The target is a response regulator receiver protein from Rhodothermus.

Target sequence: MKLLLIEPSQLRCRISNLLRLGGIEDVTEATSSTEALRLLQKQVVDLLLIGPTVTDPSGLELLRRVRQMEGHEDTAALIFLDMPTDELVLEAAELDVQGIIVVPFEDDYLLYRVRETLRKLRQRRQQAEKPAYRKRLHLVITSTPGQSSTS

Starting minibinder, the first parent: RENLRGKPYLRILFEAWQGESGEPYSPALEARFIRAARLYFRRKVESGSLDLDDMDPSDAAEIRALLAG

The predicted pose of the binder on its target:
């Protein structure tokens, strides 16, 4: 499972160290939305970890752009929020995030959430003949073509 | 009282939203979601970020009913 961690601040190093100590070692780091988008053009990522200080674009807007990229329409994401408003949580839910991690967080909670997300993704991969039959909510909000690809 | 009965698109969104907040179901929580969703979709439609004519017609109908309330 290949992770991409996106966070400009010192929190990136803390998260990266926690993941390695927890046995999650295949982690690529990006310090900006621009670097993350560049990396995603070149490789497949199984899980995005989008930190709370991502700007230009913001973390949720970055994810919206990733959903428009060929090959990344369904890439799993955990979003870190330091000020989760009802509208931000709604936007995250609409973008079909795997979860939100509120900052500040306890180290064990971070590892629990990441491990649970990876476990669910491995189960989905092993059940690859069960396509996404659940309605995906992200497809039409970004002014994409009017044809829904959900079933 | 306004609710999500017969609105499967908004209900899926509510369940995802509720799951992220971690709060158990209550009618007050559902009402809070409805108010947040109305503001969110109104903003998206008014800004042009969302075109209801490009959506699945049944999903669009749910949003139109939401915005009419």

All structures and binding effects described here are computed predictions, not measurements.

What happens with Y9K + M55E, when neither Y9 in the binder's helix 1 nor M55 in a loop makes steady contact with the target?

Prediction: The pair is expected to hurt badly, and the mutant cannot be placed reliably on the target. Contacts do not explain the loss, and either new charge could be responsible.

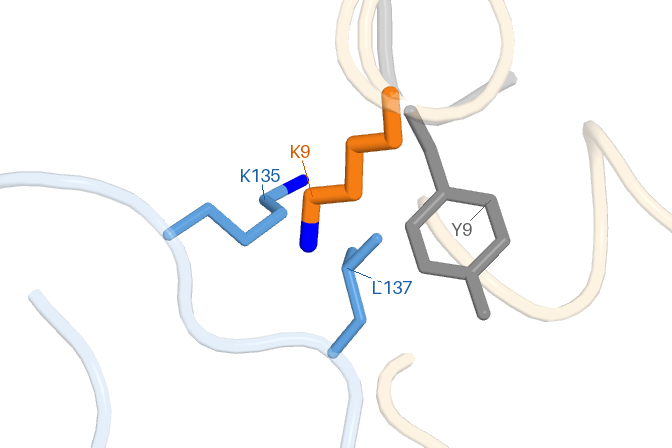
Y9K is overlaid on the parent's pose near target K135 and L137, with the old side chain gray, the new one orange and target residues blue. Here and below, any dashes link polar atoms that lie close in one sampled model; only those that persist from model to model count as bonds in the text.

What about I12M + R32Q? I12 in helix 1 has no steady partner, while R32 in helix 2 forms a salt bridge with target D86.

Prediction: This mutant is predicted to be strongly deleterious, with no dependable pose. Neutral glutamine cannot keep the salt bridge, a plausible cost, though I12M may contribute.

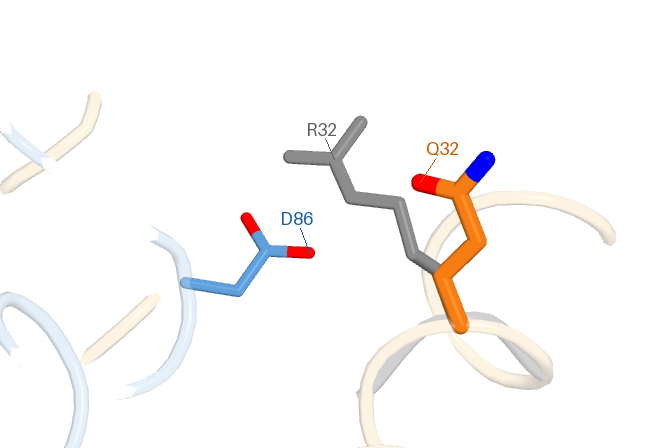
R32Q is shown in the parent's pose beside target D86.

Y40 in helix 2 lies against target L90, E91 and E94 and hydrogen bonds to E94. How does Y40R fare?

Prediction: It is expected to hurt greatly, leaving no well-defined complex. Although arginine complements the glutamates in charge, it probably replaces the packing of the aromatic ring poorly.

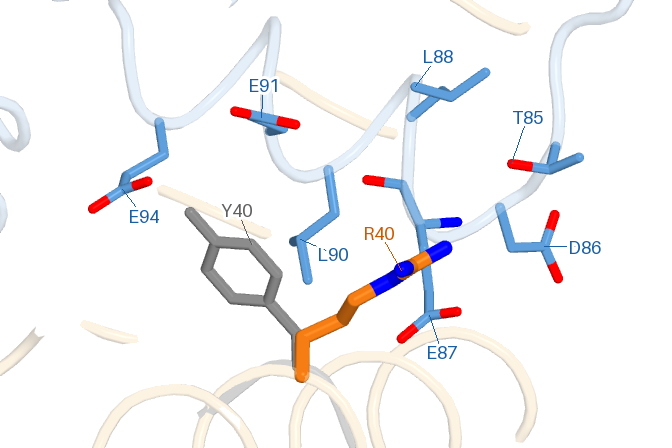
Y40R is overlaid on the parent's pose near target E87, L90, E91 and E94.

What does A16W + W17I do to helix 1? A16 touches target A93, while W17 covers target D86, V89 and L90 and hydrogen bonds to the D86 backbone.

Prediction: A strongly deleterious effect is predicted, and no reliable pose emerges. Isoleucine lacks the indole's breadth and its hydrogen bond donor, and tryptophan at 16 may crowd the interface, but these effects cannot be separated.

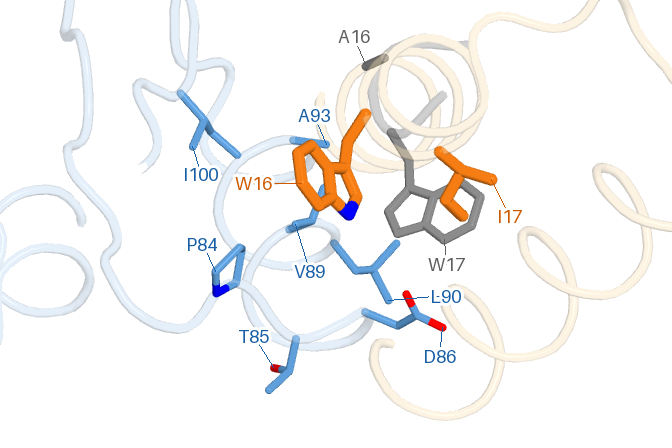
A16W + W17I appears in the parent's pose with target D86, V89, L90 and A93.

F41 in helix 2 has no lasting contact with the target. What follows from F41W?

Prediction: The change is expected to hurt severely, and the binder's placement becomes uncertain. No lost contact accounts for this, though the larger ring might disturb the binder's own packing.

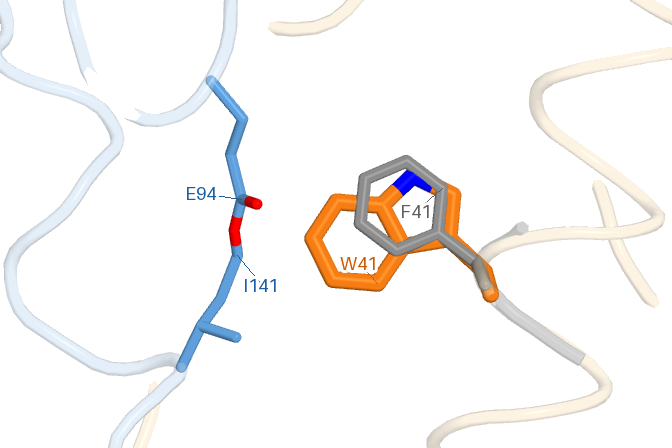
F41W is superimposed on the parent's pose with target E94 and I141.

How does Y9V fare alone, given that the tyrosine has no steady target partner?

Prediction: It is predicted to be highly deleterious, without a trustworthy pose. The contacts offer no explanation. Since the Y9K mutant also ranks poorly, the ring may have a role that neither replacement fills.

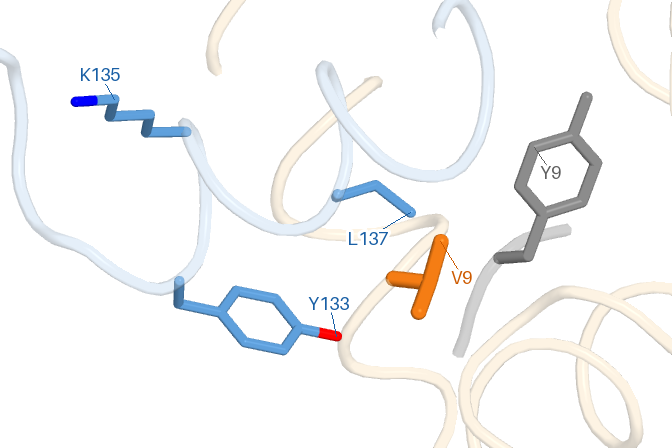
Y9V is shown with target Y133, K135 and L137.

What should we expect of E20D + L50M? E20 in helix 1 rests against target V89, G99 and I100 and hydrogen bonds to the I100 backbone. Binder loop residue L50 has no steady contact.

Prediction: Together they are expected to hurt considerably, and no convincing complex forms in the model. The shorter aspartate may fail to reach the target strand while still bringing charge near nonpolar groups, although L50M could share the blame.

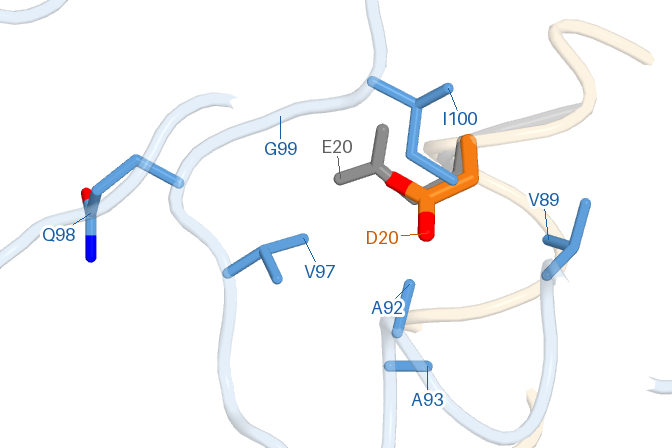
E20D is laid onto the parent's pose near target V89, G99 and I100.

And I12K + F33N? I12 has no regular contact, and F33 in helix 2 touches target L90.

Prediction: The combination is predicted to be very deleterious, with the pose unresolved. Both changes make hydrophobic positions polar, which could weaken the cover over target L90 or the binder's own core.

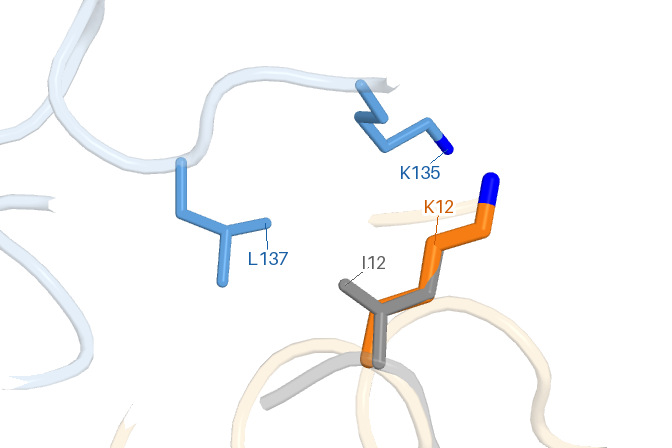
I12K is placed in the parent's pose beside target K135 and L137.

What does E20L do, replacing the glutamate that meets target V89, G99 and I100 and bonds to the I100 backbone?

Prediction: It is expected to help greatly, and this mutant becomes the parent. The pose shifts, and L20 keeps those neighbours while adding target A92, A93 and V97. This largely nonpolar site between helix and strand seems to reward hydrophobic packing more than the lost hydrogen bond.

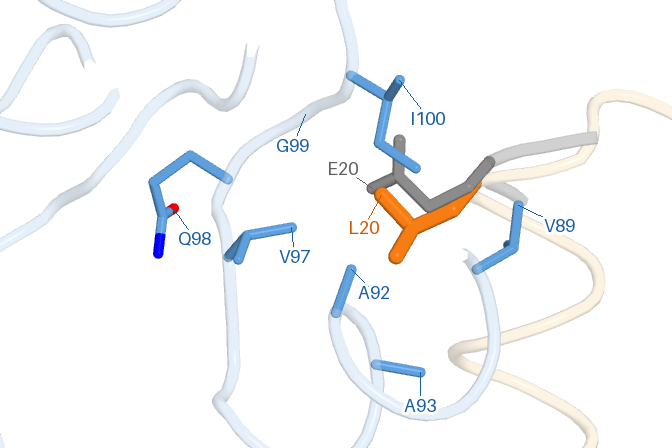
E20L is shown among target V89, A92, A93, V97, G99 and I100.

How does R32E + Y40F compare with this parent? R32 pairs with target D86, while Y40 lies on target L90, E91 and E94 and now hydrogen bonds to both R64 and E94.

Prediction: The mutant is predicted to be strongly deleterious. In a shifted pose, E32 faces the like charge of target D86, and F40 keeps only its packing with target L90 and E91. Binder K44 gains a salt bridge to target E91, but binder W17 and L39 lose packing with target D86 and E87, respectively. Repulsion and the missing hydroxyl are both plausible causes.

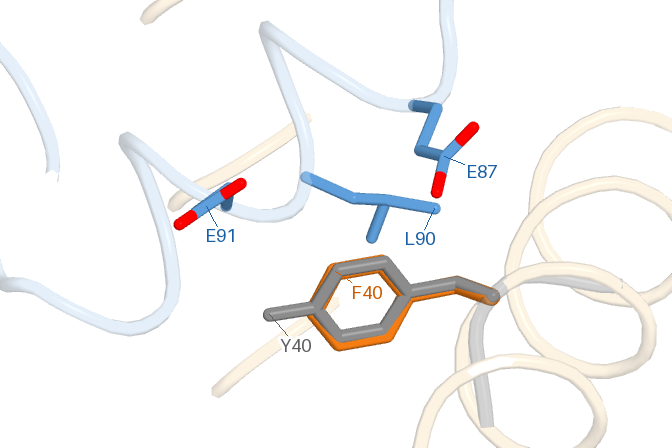
Y40F appears with target E87, L90 and E91, the parent overlaid on the mutant's pose.

What comes of L20K + R43Y? L20 fills the site around target V89 and I100, and R43 in helix 2 forms a salt bridge with target E87.

Prediction: These changes are expected to hurt badly, yielding no reliable placement. Lysine would put charge back into a nonpolar site, and tyrosine cannot keep the salt bridge, so either may be costly.

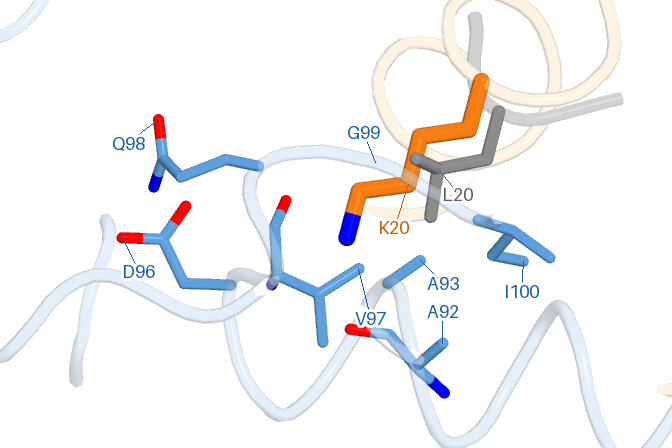
L20K is overlaid on the parent's pose near target A92, A93, V97 and I100.

What about R43V + K44L in helix 2, where R43 pairs with target E87 and K44 sits near the like charge of target R64?

Prediction: The predicted effect is highly deleterious. The binder adopts a different pose, with V43 against target P84, V89, I100 and V102 and L44 without a steady partner. Losing the salt bridge may outweigh any relief from repulsion.

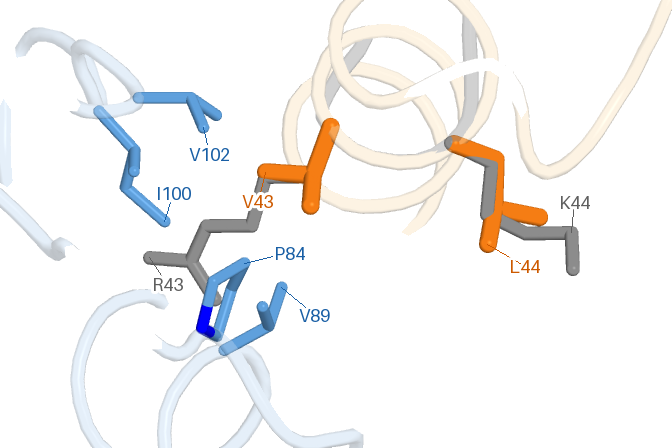
R43V + K44L is shown with target P84, V89, I100 and V102, the parent laid onto the mutant's pose.

F33 leans on target L90. What is the effect of F33T alone?

Prediction: It is expected to hurt severely, with no settled pose. Like asparagine earlier, threonine is smaller and more polar than phenylalanine, suggesting that this position needs hydrophobic bulk.

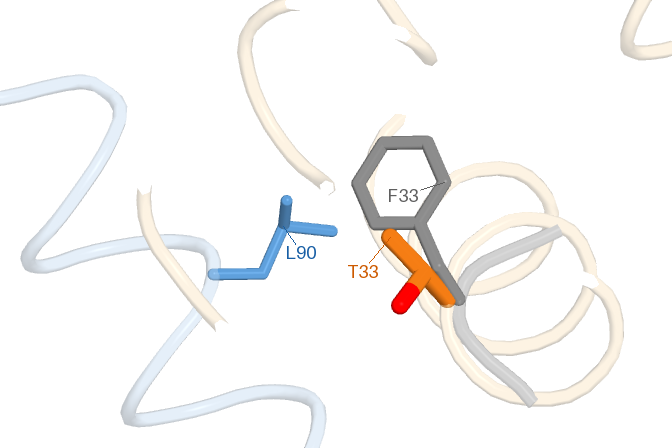
F33T is drawn in the parent's pose beside target L90.

Where does L13M + Y40K rank? L13 in helix 1 touches target L90, A93 and E94, and Y40 combines packing on the same target helix with hydrogen bonds to target R64 and E94.

Prediction: It is predicted to be deleterious. The pose shifts, M13 trades target A93 and E94 for L137, and binder L20 loses target V89. K40 forms salt bridges with target E91 and E94 but lies near positively charged target R64. The new ion pairs apparently do not make up for the altered packing and repulsion.

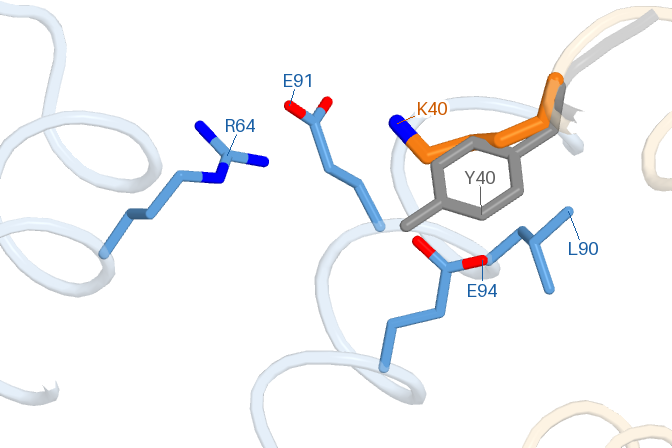
Y40K appears with target R64, L90, E91 and E94, the parent superimposed on the mutant's pose.

What happens with L39R + S49A? L39 in helix 2 rests on target E87, and binder loop residue S49 has no steady contact.

Prediction: The pair is expected to help, and both changes pass into the parent. R39 keeps the packing with target E87 and adds a salt bridge, while A49 meets target P145. The pose shifts, and binder Y40 loses its hydrogen bond to target R64. Arginine plausibly suits an acidic neighbour better than leucine does, but neither change is tested alone.

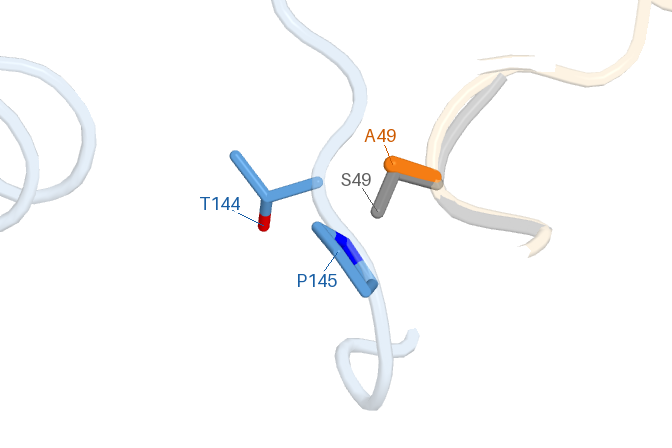
S49A is shown with target T144 and P145, the parent overlaid on the mutant's pose.

How about I12L + A37M? I12 now contacts target L137, and A37 in helix 2 only grazes target L90.

Prediction: This mutant is expected to hurt greatly. L12 has no steady target contact, and M37 still only brushes target L90. Side-chain shape at 12 may matter, or methionine may crowd the binder's interior.

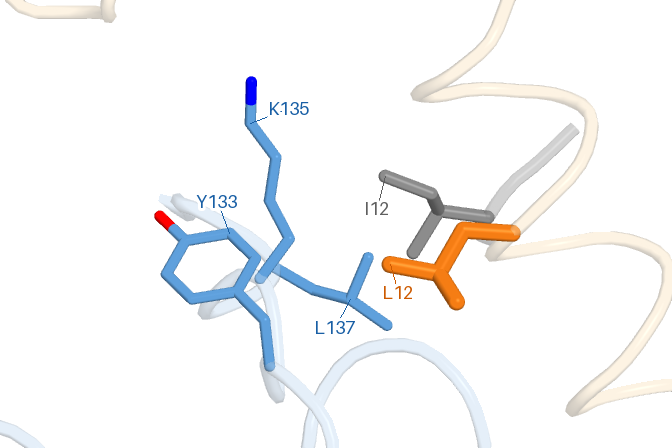
I12L is drawn near target Y133, K135 and L137.

What does Y9V + Y40R do in this parent? Y9 lightly touches target L137, and Y40 lies on target L90, E91 and E94, hydrogen bonding to E94.

Prediction: The pair is predicted to be deleterious. V9 has no steady contact, and binder R32 loses its packing with target D86. R40 keeps the tyrosine's neighbours and forms a salt bridge with target E94, but sits near target R64. As with lysine, that like charge may offset the gain.

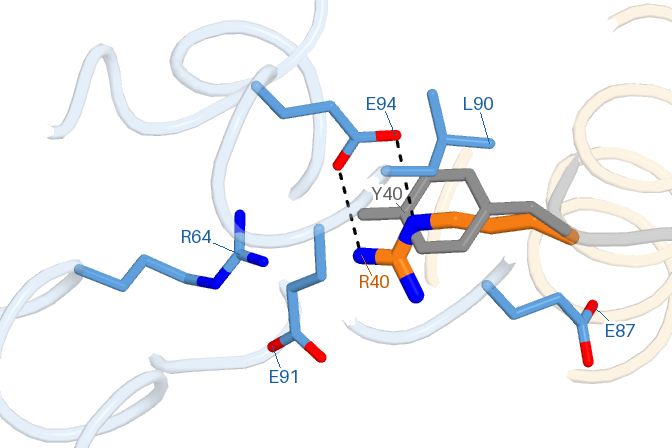
Y40R is shown among target R64, L90, E91 and E94.

What should A16R + S21L do in helix 1, where A16 touches target A93 and S21 just reaches target V89?

Prediction: It is predicted to be beneficial, and both changes are kept. R16 lies along target A93, D96 and L137, forms a salt bridge with D96 and hydrogen bonds to the backbones of target A93 and K135, despite the like charge of target R134 nearby. L21 settles against target V89. As the pose shifts, binder M55 meets target H138 and binder D59 pairs with target K135. The polar network and the added hydrophobic contact may both contribute.

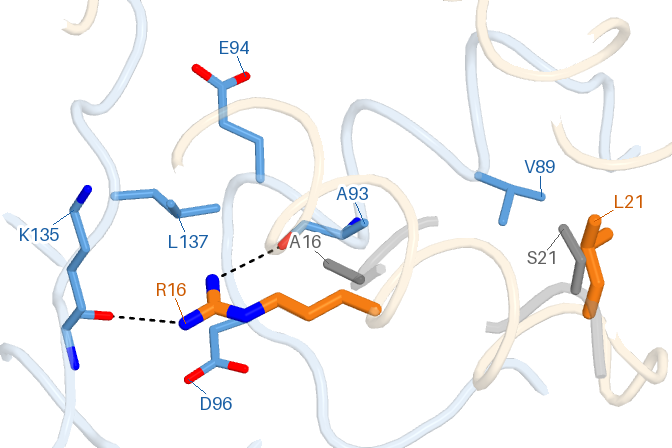
A16R + S21L is shown with target V89, A93, D96, K135 and L137.

The best design overall carries A16R + E20L + S21L + L39R + S49A and is predicted to bind far better than the starting minibinder.

Final sequence: RENLRGKPYLRILFERWQGLLGEPYSPALEARFIRAARRYFRRKVESGALDLDDMDPSDAAEIRALLAG

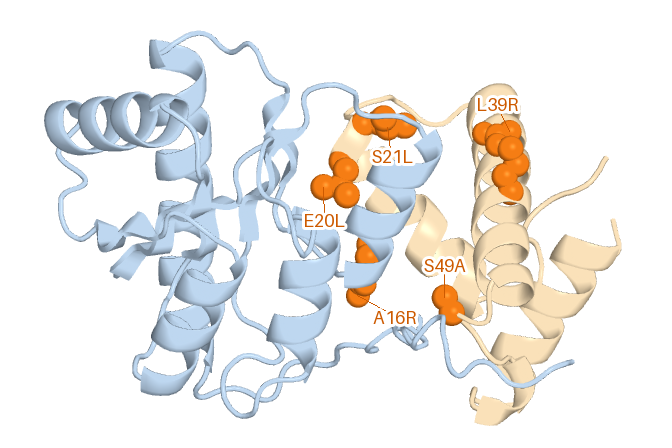
The whole final complex is shown with the target pale blue, the binder pale orange and the side chains that differ from the start as orange spheres.

What, then, does this target want from a binder? The predictions favor hydrophobic cover over target V89, L90 and A93, supplied by binder L13, W17, L20, L21 and F33. The clearest evidence comes from single changes, which favor leucine at 20, reaching toward target V97 and I100, and a large nonpolar side chain at 33. At 40 they favor tyrosine, which both packs against the target helix and hydrogen bonds to target E94.

Around that patch, the predictions favor arginines facing acidic residues: binder R32 at target D86, binder R39 and R43 at target E87, and binder R16 at target D96. Each is tested only alongside another change, so its individual worth is less certain. The target loop from K135 to I141 offers further contacts to binder Y9, I12, A49, L50, M55 and D59.

The predictions disfavor charge at binder position 20, small polar residues at 33, positive charge at 40 near target R64, and mutants that give up the salt bridges at 32 or 43. They also favor keeping binder Y9 and F41, since even a residue with no steady target contact can be costly to replace.